# Tuning a nanobody against a thioredoxin domain

A protein surface that mixes charged side chains, hydrophobic groups and exposed backbone poses a chemical problem. A binder must cover the nonpolar parts while compensating the polar ones for the water they lose. The target here, a thioredoxin domain-containing protein from Haloarculaceae, presents such a surface across its loops and helices. All structures and outcomes below are predictions, and none comes from a binding experiment.

Target sequence: MDTKTEHSVQTVETRDELDDVLATADRVLVMVRTTGCTICKSMEPILDIAAKATDATVVVFNPKHDLDAVEAFDVRSVPTFLLFADGDLIHRRADGFVPAEELIEFTESGSESDV

Starting nanobody: EVQLVESGGGVVQPGGSLRLSCAASGFTFDNVNLYWYRQAAGIERELIASIYDDGYAAYVDSVKGRFTISRDNSENTMYLQMNSLRAEDTGLYYCAALRLYPESSDVRTYWGQGTLVTVSS

Co-folded model of the target and the binder:
């Protein structure tokens, strides 16, 4: 059995599953969503573009089973995008729909700054 | 004002039963997922049961077969029936809610203050 790597979007539903991805990948883009989020659904093709255009592992996280993750990442709307580098959260944005160029730029940012 | 208020905690002997309630005010349970968490001393809060907007219930293995989560949307109340209680079930029991606002895509989480369950002989 081969896992599909870096060019497809992974889906996780628990913090433990998310942590497993964070432990194995250098750069992880996470879209936090809920069931019923229309904007999140429209982001699916954009996430696929980001997975193909960047070196990041791209993950969709629906925390319906893990409210502690919602609190820990201060998720107040969906979609929320989190960028992890070497297991550390380095950037976030929660601006609704994000065009592909902006998501790619967000995903490729390498600094520890908020800009 | 949105509130979740737990009740029904208390002291019980091993093998006993308790029923916890979580009453909501300021919102209705329609389109809301509901959860019970517990926290023992010195341990991180853990999810133990959830019941989704569509009525599907899920449990962690340590309580499966002993605990039953349910909801009564007409009373804005969720319940946790806890049977065959053991010392390791001792802890502070929280109810929690996840509410999606479809029009704004906002998500809100709500937590109660907890009700204490002590299982001791």
């Amino acid at each position: 059995m081969d896992t599909k790597t870096e060019h497809s979007v992974q889906t996780v539903e628990t913090r433990d599953e998310l942590d497993d991805v964070l432990a194995t990948a250098d750069r992880v883009l996470v879209m936090v969503r809920t069931t019923g989020c229309t904007i999140c659904k429209s982001m699916e093709p954009i996430l696929d573009i980001a997975a193909k255009a960047t070196d990041a592992t791209v993950v969709v996280f629906n925390p319906k089973h893990d409210l502690d993750a919602v609190e820990a990442f201060d998720v107040r709307s969906v979609p929320t995008f989190l960028l992890f580098a070497d297991g550390d959260l380095i950037h976030r944005r929660a601006d609704g729909f994000v065009p592909a160029e902006e998501l790619i730029e967000f995903t490729e940012s390498g600094s520890e700054s908020d800009v | 004002e949105v509130q979740l208020v737990e009740s029904g905690g208390g002291v019980v002997q091993p093998g006993g039963s308790l029923r916890l309630s979580c009453a909501a005010s300021g919102f209705t349970f329609d389109n809301v997922n509901l959860y019970w968490y517990r926290q023992a001393a010195g341990i991180e809060r853990e999810l133990i049961a959830s019941i989704y907007d569509d009525g599907y219930a899920a449990y962690v293995d340590s309580v499966k077969g002993r605990f039953t989560i349910s909801r009564d949307n007409s009373e804005n109340t969720m319940y946790l029936q806890m049977n065959s209680l053991r010392a390791e079930d001792t802890g502070l029991y929280y109810c929690a809610a996840l509410r999606l606002y479809p029009e704004s895509s906002d998500v809100r989480t709500y937590w109660g203050q907890g009700t204490l369950v002590t299982v001791s002989s």

Residues are numbered sequentially along each chain, without an antibody numbering scheme. In the starting model, binder Y35, Y37, L98, T109 and W111 surround the target's helical L67. Binder Y35 and Y52 hydrogen-bond to the neighboring target loop at K64 and H65, while S105 and V107 in the binder's CDR3 loop pair backbone to backbone with target V78 and R76.

## N33D/Y35K

The first design introduces N33D/Y35K into CDR1, and predicted affinity falls. Binder N33 only grazes target K64, whereas Y35 hydrogen-bonds to the K64 backbone and rests against target L67. The mutant cannot be placed reliably, so its contacts are unknown. Loss of the tyrosine is a plausible cause, but the two mutations cannot be separated.

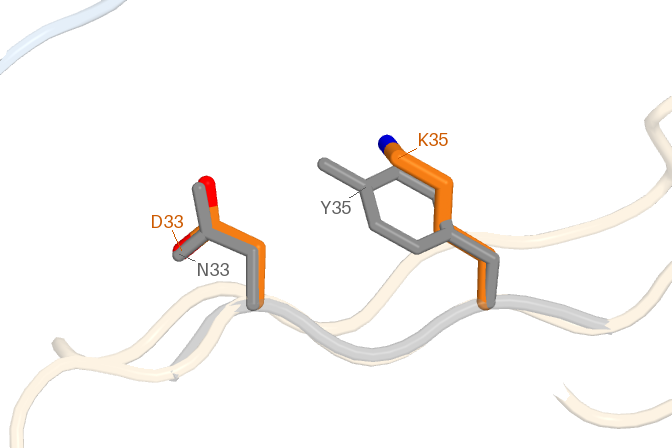
N33D/Y35K, with the old binder overlaid on the new pose, old side chains gray and new ones orange; target residues, blue in other close-ups, are too distant to draw. These views use one predicted model apiece and draw its polar contacts as dashes; the text counts only contacts that most of the models share.

## Y35M/L98F

Predicted affinity also falls below that of the start with Y35M/L98F. Both original binder residues touch target L67. Methionine cannot reproduce the tyrosine hydroxyl's hydrogen bond, and phenylalanine needs more room in CDR3 than leucine. Either could matter, but there is no dependable model of the complex to check.

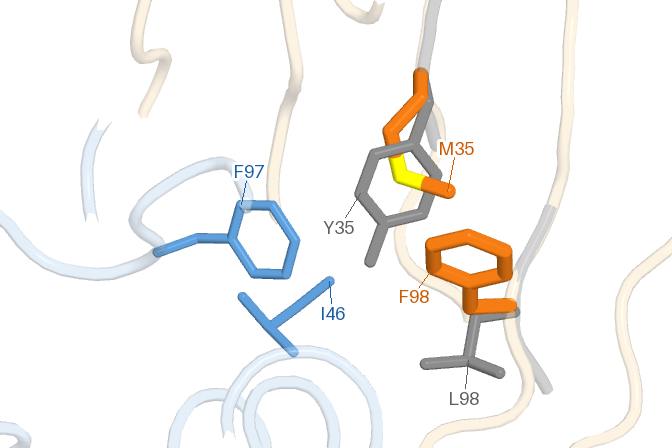
Y35M/L98F with target I46 and F97, the old binder overlaid on the new pose.

## S105G

S105G removes a small CDR3 side chain, and predicted affinity rises. The backbone hydrogen bond to target V78 survives, while binder Y52 gains packing and a hydrogen bond at target K64. Glycine's conformational freedom may let the loop settle more comfortably against the target backbone. This becomes the best design so far, and S105G is carried forward.

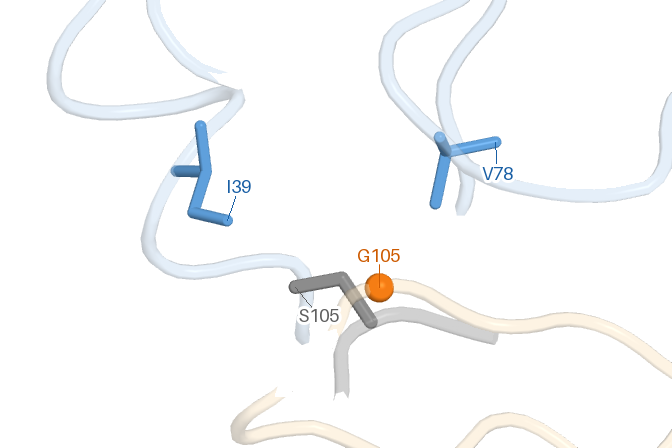
S105G beside target I39 and V78.

## Y35H/L100Q

Adding Y35H/L100Q to the S105G design makes predicted affinity fall. Beforehand, binder Y35 bonds to the target's K64 backbone and lies against H65 and L67, while L100 in CDR3 covers target G36. Histidine has a shorter reach and glutamine is more polar, so both patches may suffer, although the mutant's placement is too uncertain to say.

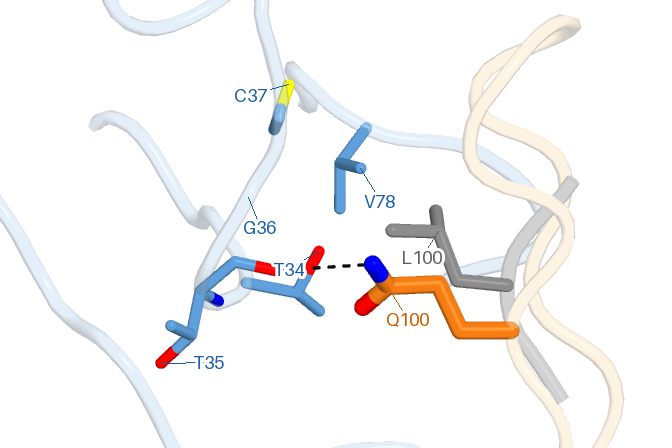
L100Q with target T34, T35, G36, C37 and V78.

## L100S/G105L

With L100S/G105L, predicted affinity falls sharply. These CDR3 mutations shrink the side chain covering target G36 and add bulk where the binder backbone meets target V78. No trustworthy pose emerges, so lost packing and a less adaptable loop remain only possible explanations.

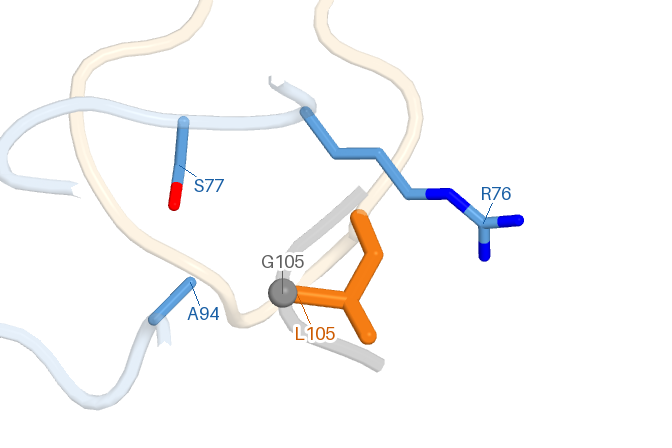
G105L with target R76, S77 and A94, the old binder overlaid on the new pose.

## Y56D/V107L

Y56D/V107L produces a large rise in predicted affinity. In CDR2, Y56 has no lasting contact, but D56 forms a salt bridge with target K64 and a hydrogen bond with H65. A carboxylate suits this pairing of a positive amine and a hydrogen-bonding imidazole. In CDR3, L107 keeps valine's backbone bond to target R76 and its packing on S77 and V78, and the longer side chain also lies against R76.

Elsewhere, binder Y37 switches its hydrogen bond from the target's L67 backbone to D68. Either mutation could supply much of the gain, and both join S105G in the best design so far.

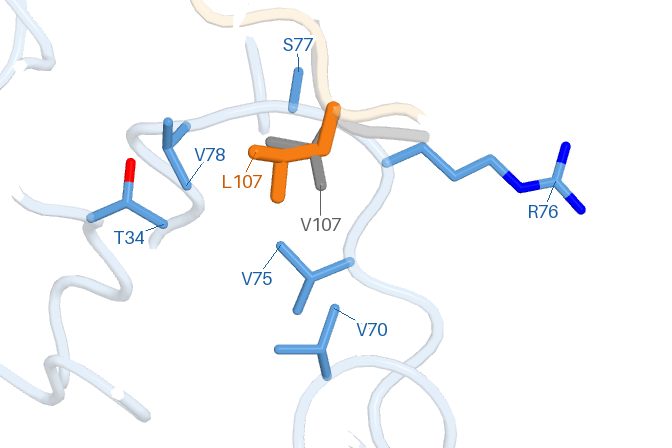
V107L among target T34, V70, V75, R76, S77 and V78.

## G105Y/L107I

Against this new reference, G105Y/L107I brings a steep fall in predicted affinity. Binder Y105 reaches target C37, I39 and V78, but I107 gives up S77 and V78 while picking up V75. Binder L100 also leaves target G36, and binder P102 loses its backbone bond to target T38. The new packing appears to come at the expense of the loop's overall fit.

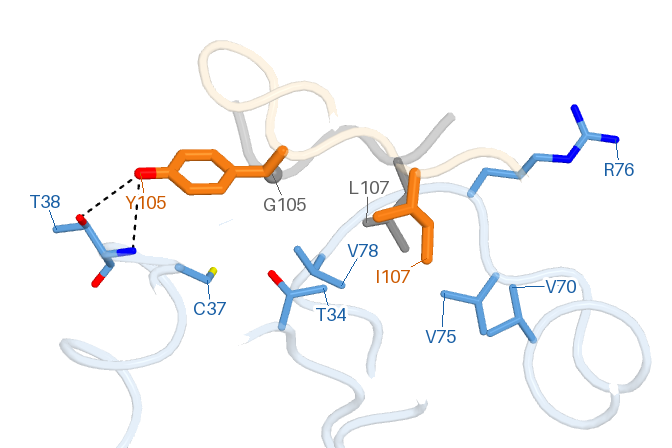
G105Y/L107I with target C37, T38, V75, R76 and V78.

## A58E

Predicted affinity falls sharply with the single CDR2 mutation A58E. Alanine already touches target H65, and glutamate adds a hydrogen bond to it. However, binder Y35 loses contact with H65, and binder Y37 parts from target D68. A longer, charged side chain may disturb these neighbors and cost more to desolvate than its hydrogen bond repays.

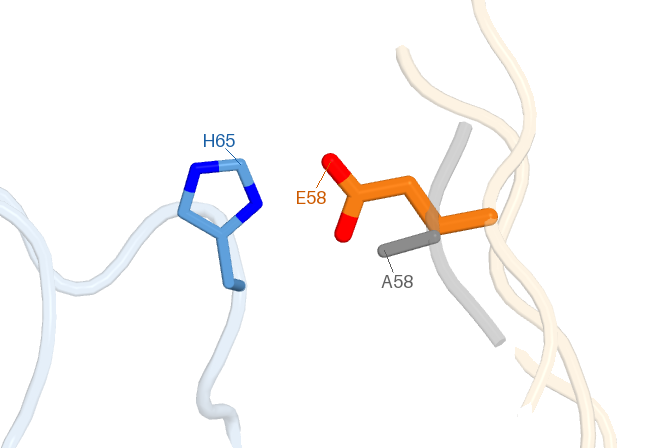
A58E beside target H65.

## G105W

G105W places an indole ring in CDR3, and predicted affinity falls. Tryptophan retains the backbone bond to target V78 and spreads over C37, T38, I39 and V78. As in the Y105 design, binder L100 loses its packing on target G36, and binder P102 its backbone bond to target T38. The recurrence suggests that an aromatic ring here displaces the preceding stretch of the loop.

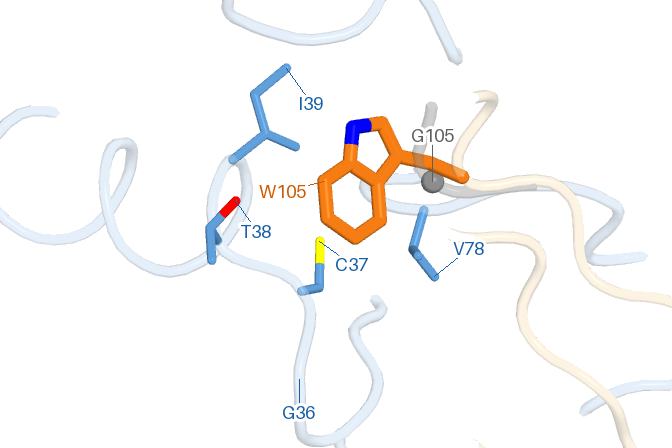
G105W with target G36, C37, T38, I39 and V78.

## S104T

S104T leaves predicted affinity essentially unchanged. Both serine and threonine at this CDR3 position merely brush target I39 and V78, so the extra methyl group has little to engage. The hydrogen bond from binder D56 to target H65 disappears without an evident penalty. The mutation is not retained.

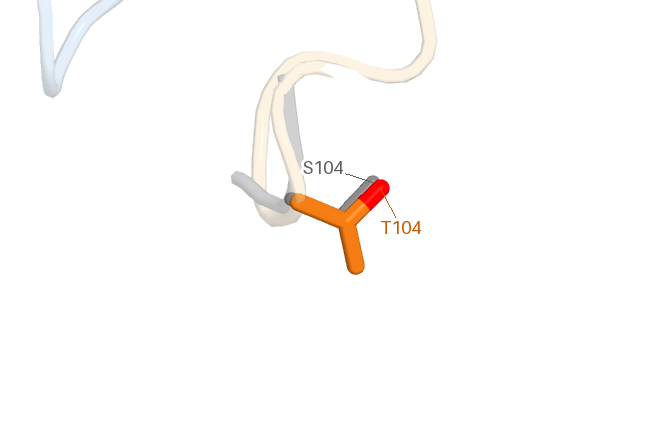
S104T, with no target residue near enough to draw.

## G105S

Restoring serine through G105S causes a large fall in predicted affinity. Serine keeps the backbone bond to target V78 and adds packing there, but the binder shifts on the target. Binder Y35 loses target H65, and Y37 loses its packing on target L67 and its bond to D68, although binder R45 gains a salt bridge to D68. Since even a small side chain is costly, the advantage probably lies in glycine's backbone freedom as well as its size.

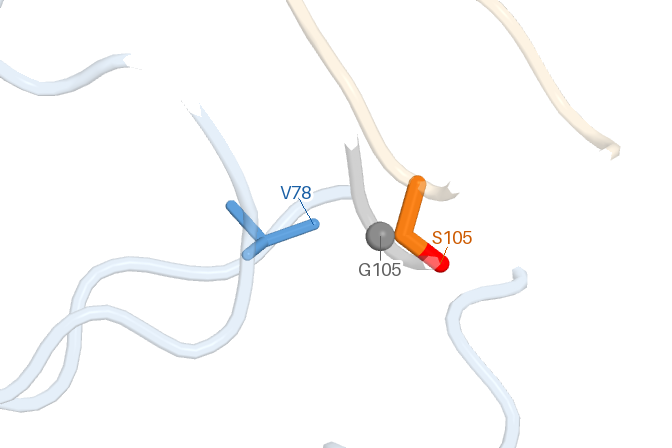
G105S beside target V78.

## Y35W/G105T

Predicted affinity falls steeply for Y35W/G105T. The design removes the hydroxyl that bonds to the target's K64 backbone and puts a branched residue where glycine pairs with target V78. The modelled complex is too uncertain to reveal new contacts, and neither mutation can be blamed alone.

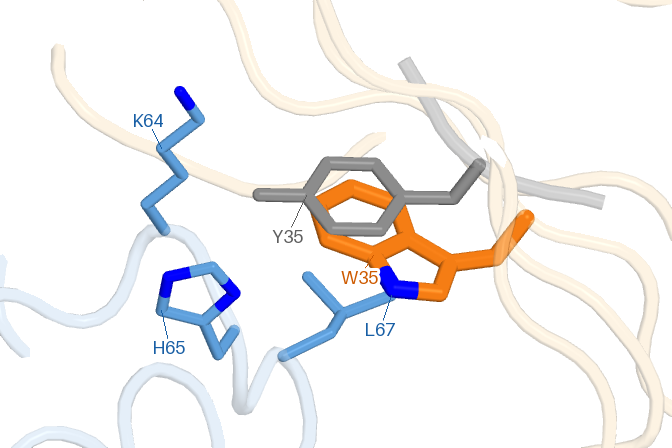
Y35W with target K64, H65 and L67.

## Y35V

Y35V, made on its own, gives a large fall in predicted affinity. Valine still touches target H65 and L67, but its side chain cannot hydrogen-bond to the K64 backbone. Binder Y52 also loses its bonds to target T35. This isolated change suggests that hydrophobic contact is insufficient at binder position 35, where tyrosine provides both reach and a polar tip.

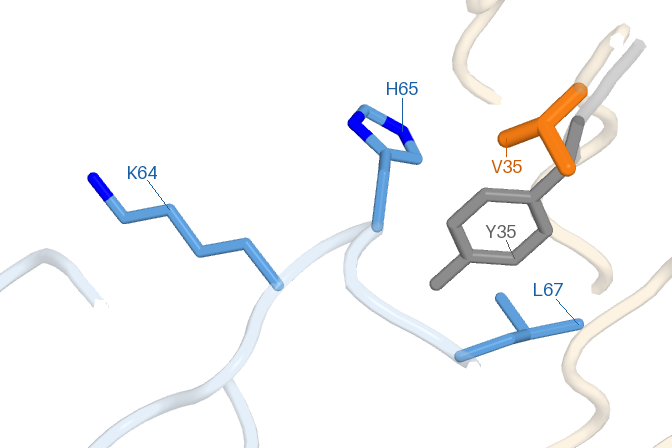
Y35V with target K64, H65 and L67.

## D56H

When D56H replaces the CDR2 aspartate, predicted affinity falls sharply. The salt bridge to target K64 and the hydrogen bond to H65 vanish, and histidine finds no stable partner. Like the original tyrosine, a largely neutral ring seems a poor match for lysine. This supports a contribution from D56 to the earlier gain, without revealing the share due to L107.

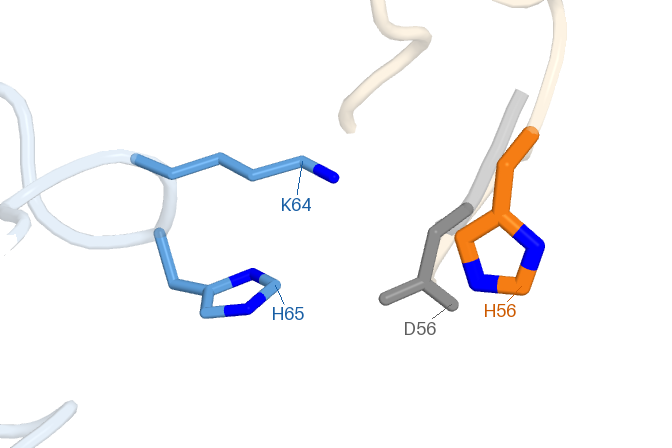
D56H with target K64 and H65.

## S50Y/T109H

The S50Y/T109H design shows a steep fall in predicted affinity. In CDR2, Y50 still touches target H65 but lacks serine's hydrogen bond to it. In CDR3, H109 keeps contact with target L67 and adds packing and a hydrogen bond at E71. Meanwhile, binder Y37 separates from target D68, suggesting that one or both larger side chains unsettle the surrounding interface.

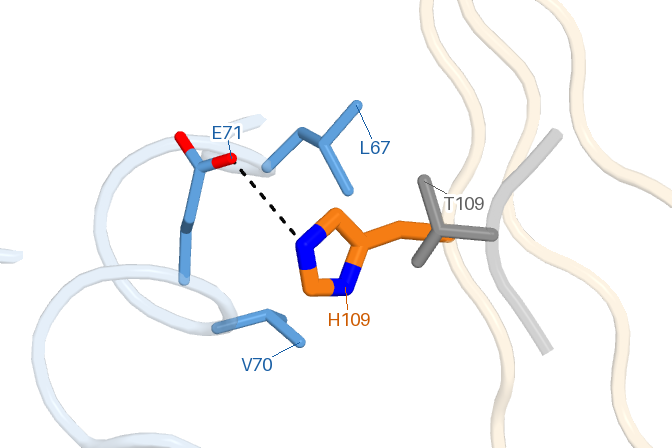
T109H with target L67, V70 and E71.

## Y35W/D54Y

With Y35W/D54Y, predicted affinity falls far below that of the best design so far. Binder W35 preserves packing on target H65 and L67, but bonds to the backbone of H65 instead of K64. In CDR2, Y54 forfeits aspartate's salt bridge to target K64 and makes no persistent contact. Both mutations thus remove interactions with the same lysine, which may explain the loss.

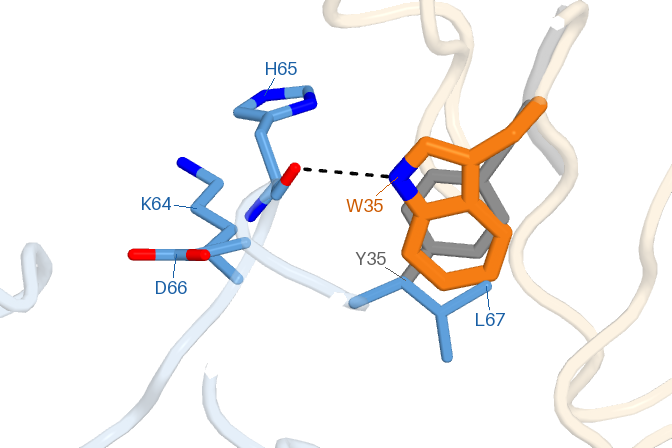
Y35W with target K64, H65, D66 and L67.

## Y52A/A57T

Y52A/A57T alters two CDR2 residues, and predicted affinity rises. Binder A52 keeps contact with target K64 but gives up tyrosine's hydrogen bonds to target T35 and N62. Binder position 57 only skims target H65, before and after. Elsewhere, binder D56 gains packing on H65, and binder L107 on target V75. Removing the ring may let other residues seat better, but the contacts do not clearly explain the gain or assign it to either mutation. Both are kept.

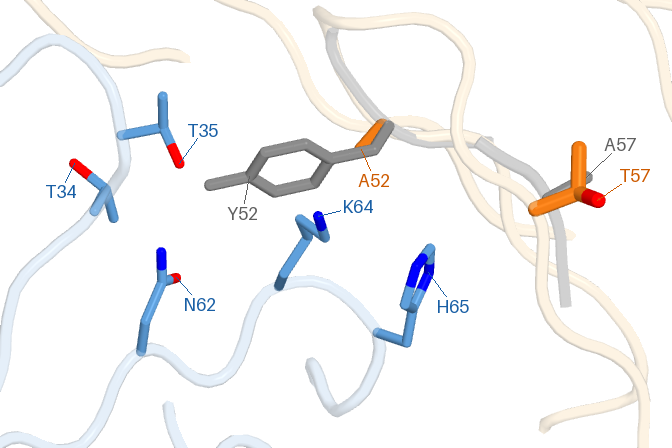
Y52A/A57T with target T34, T35, N62, K64 and H65.

## Y52A/Y56D/A57T/S105G/V107L

The best design overall carries these five mutations. Its predicted affinity is far above that of the start, and its interface is modelled with confidence.

Final nanobody: EVQLVESGGGVVQPGGSLRLSCAASGFTFDNVNLYWYRQAAGIERELIASIADDGDTAYVDSVKGRFTISRDNSENTMYLQMNSLRAEDTGLYYCAALRLYPESGDLRTYWGQGTLVTVSS

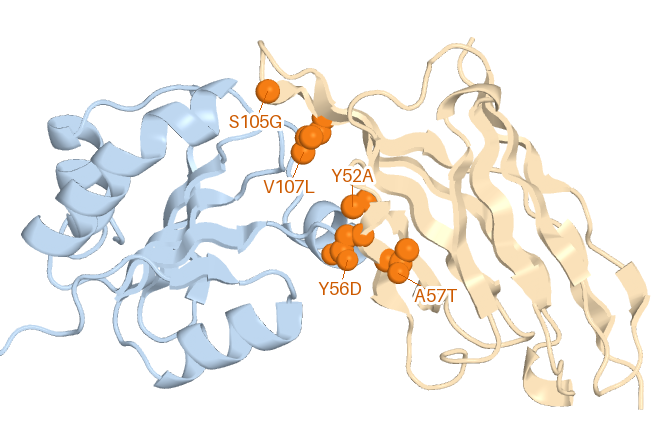
The whole final complex, with the target pale blue, the binder pale orange and side chains that differ from the start as orange spheres.

## What this target wants from a binder

Around target K64 and H65, the predictions favor short polar side chains: aspartates at binder positions 54 and 56 to pair with the lysine, and serine at 50 to bond with the histidine. Alanine is preferred to glutamate at 58, so added negative charge does not help everywhere. Binder A52 and T57 are supported only as a pair.

Around target L67, the favored binder offers a largely hydrophobic cradle of Y35, Y37, L98, T109 and W111. Tyrosine at 35 combines packing with a bond to the target's K64 backbone, and every design that replaces it has lower predicted affinity.

Along target R76 to V78, the models favor backbone pairing, with glycine at binder position 105 and leucine at 107, while binder L100 and P102 hold the target's G36 to T38 stretch. They disfavor every side chain tried at 105, the loss of the aspartates facing K64, and larger residues that gain a local contact while costing their neighbors established ones.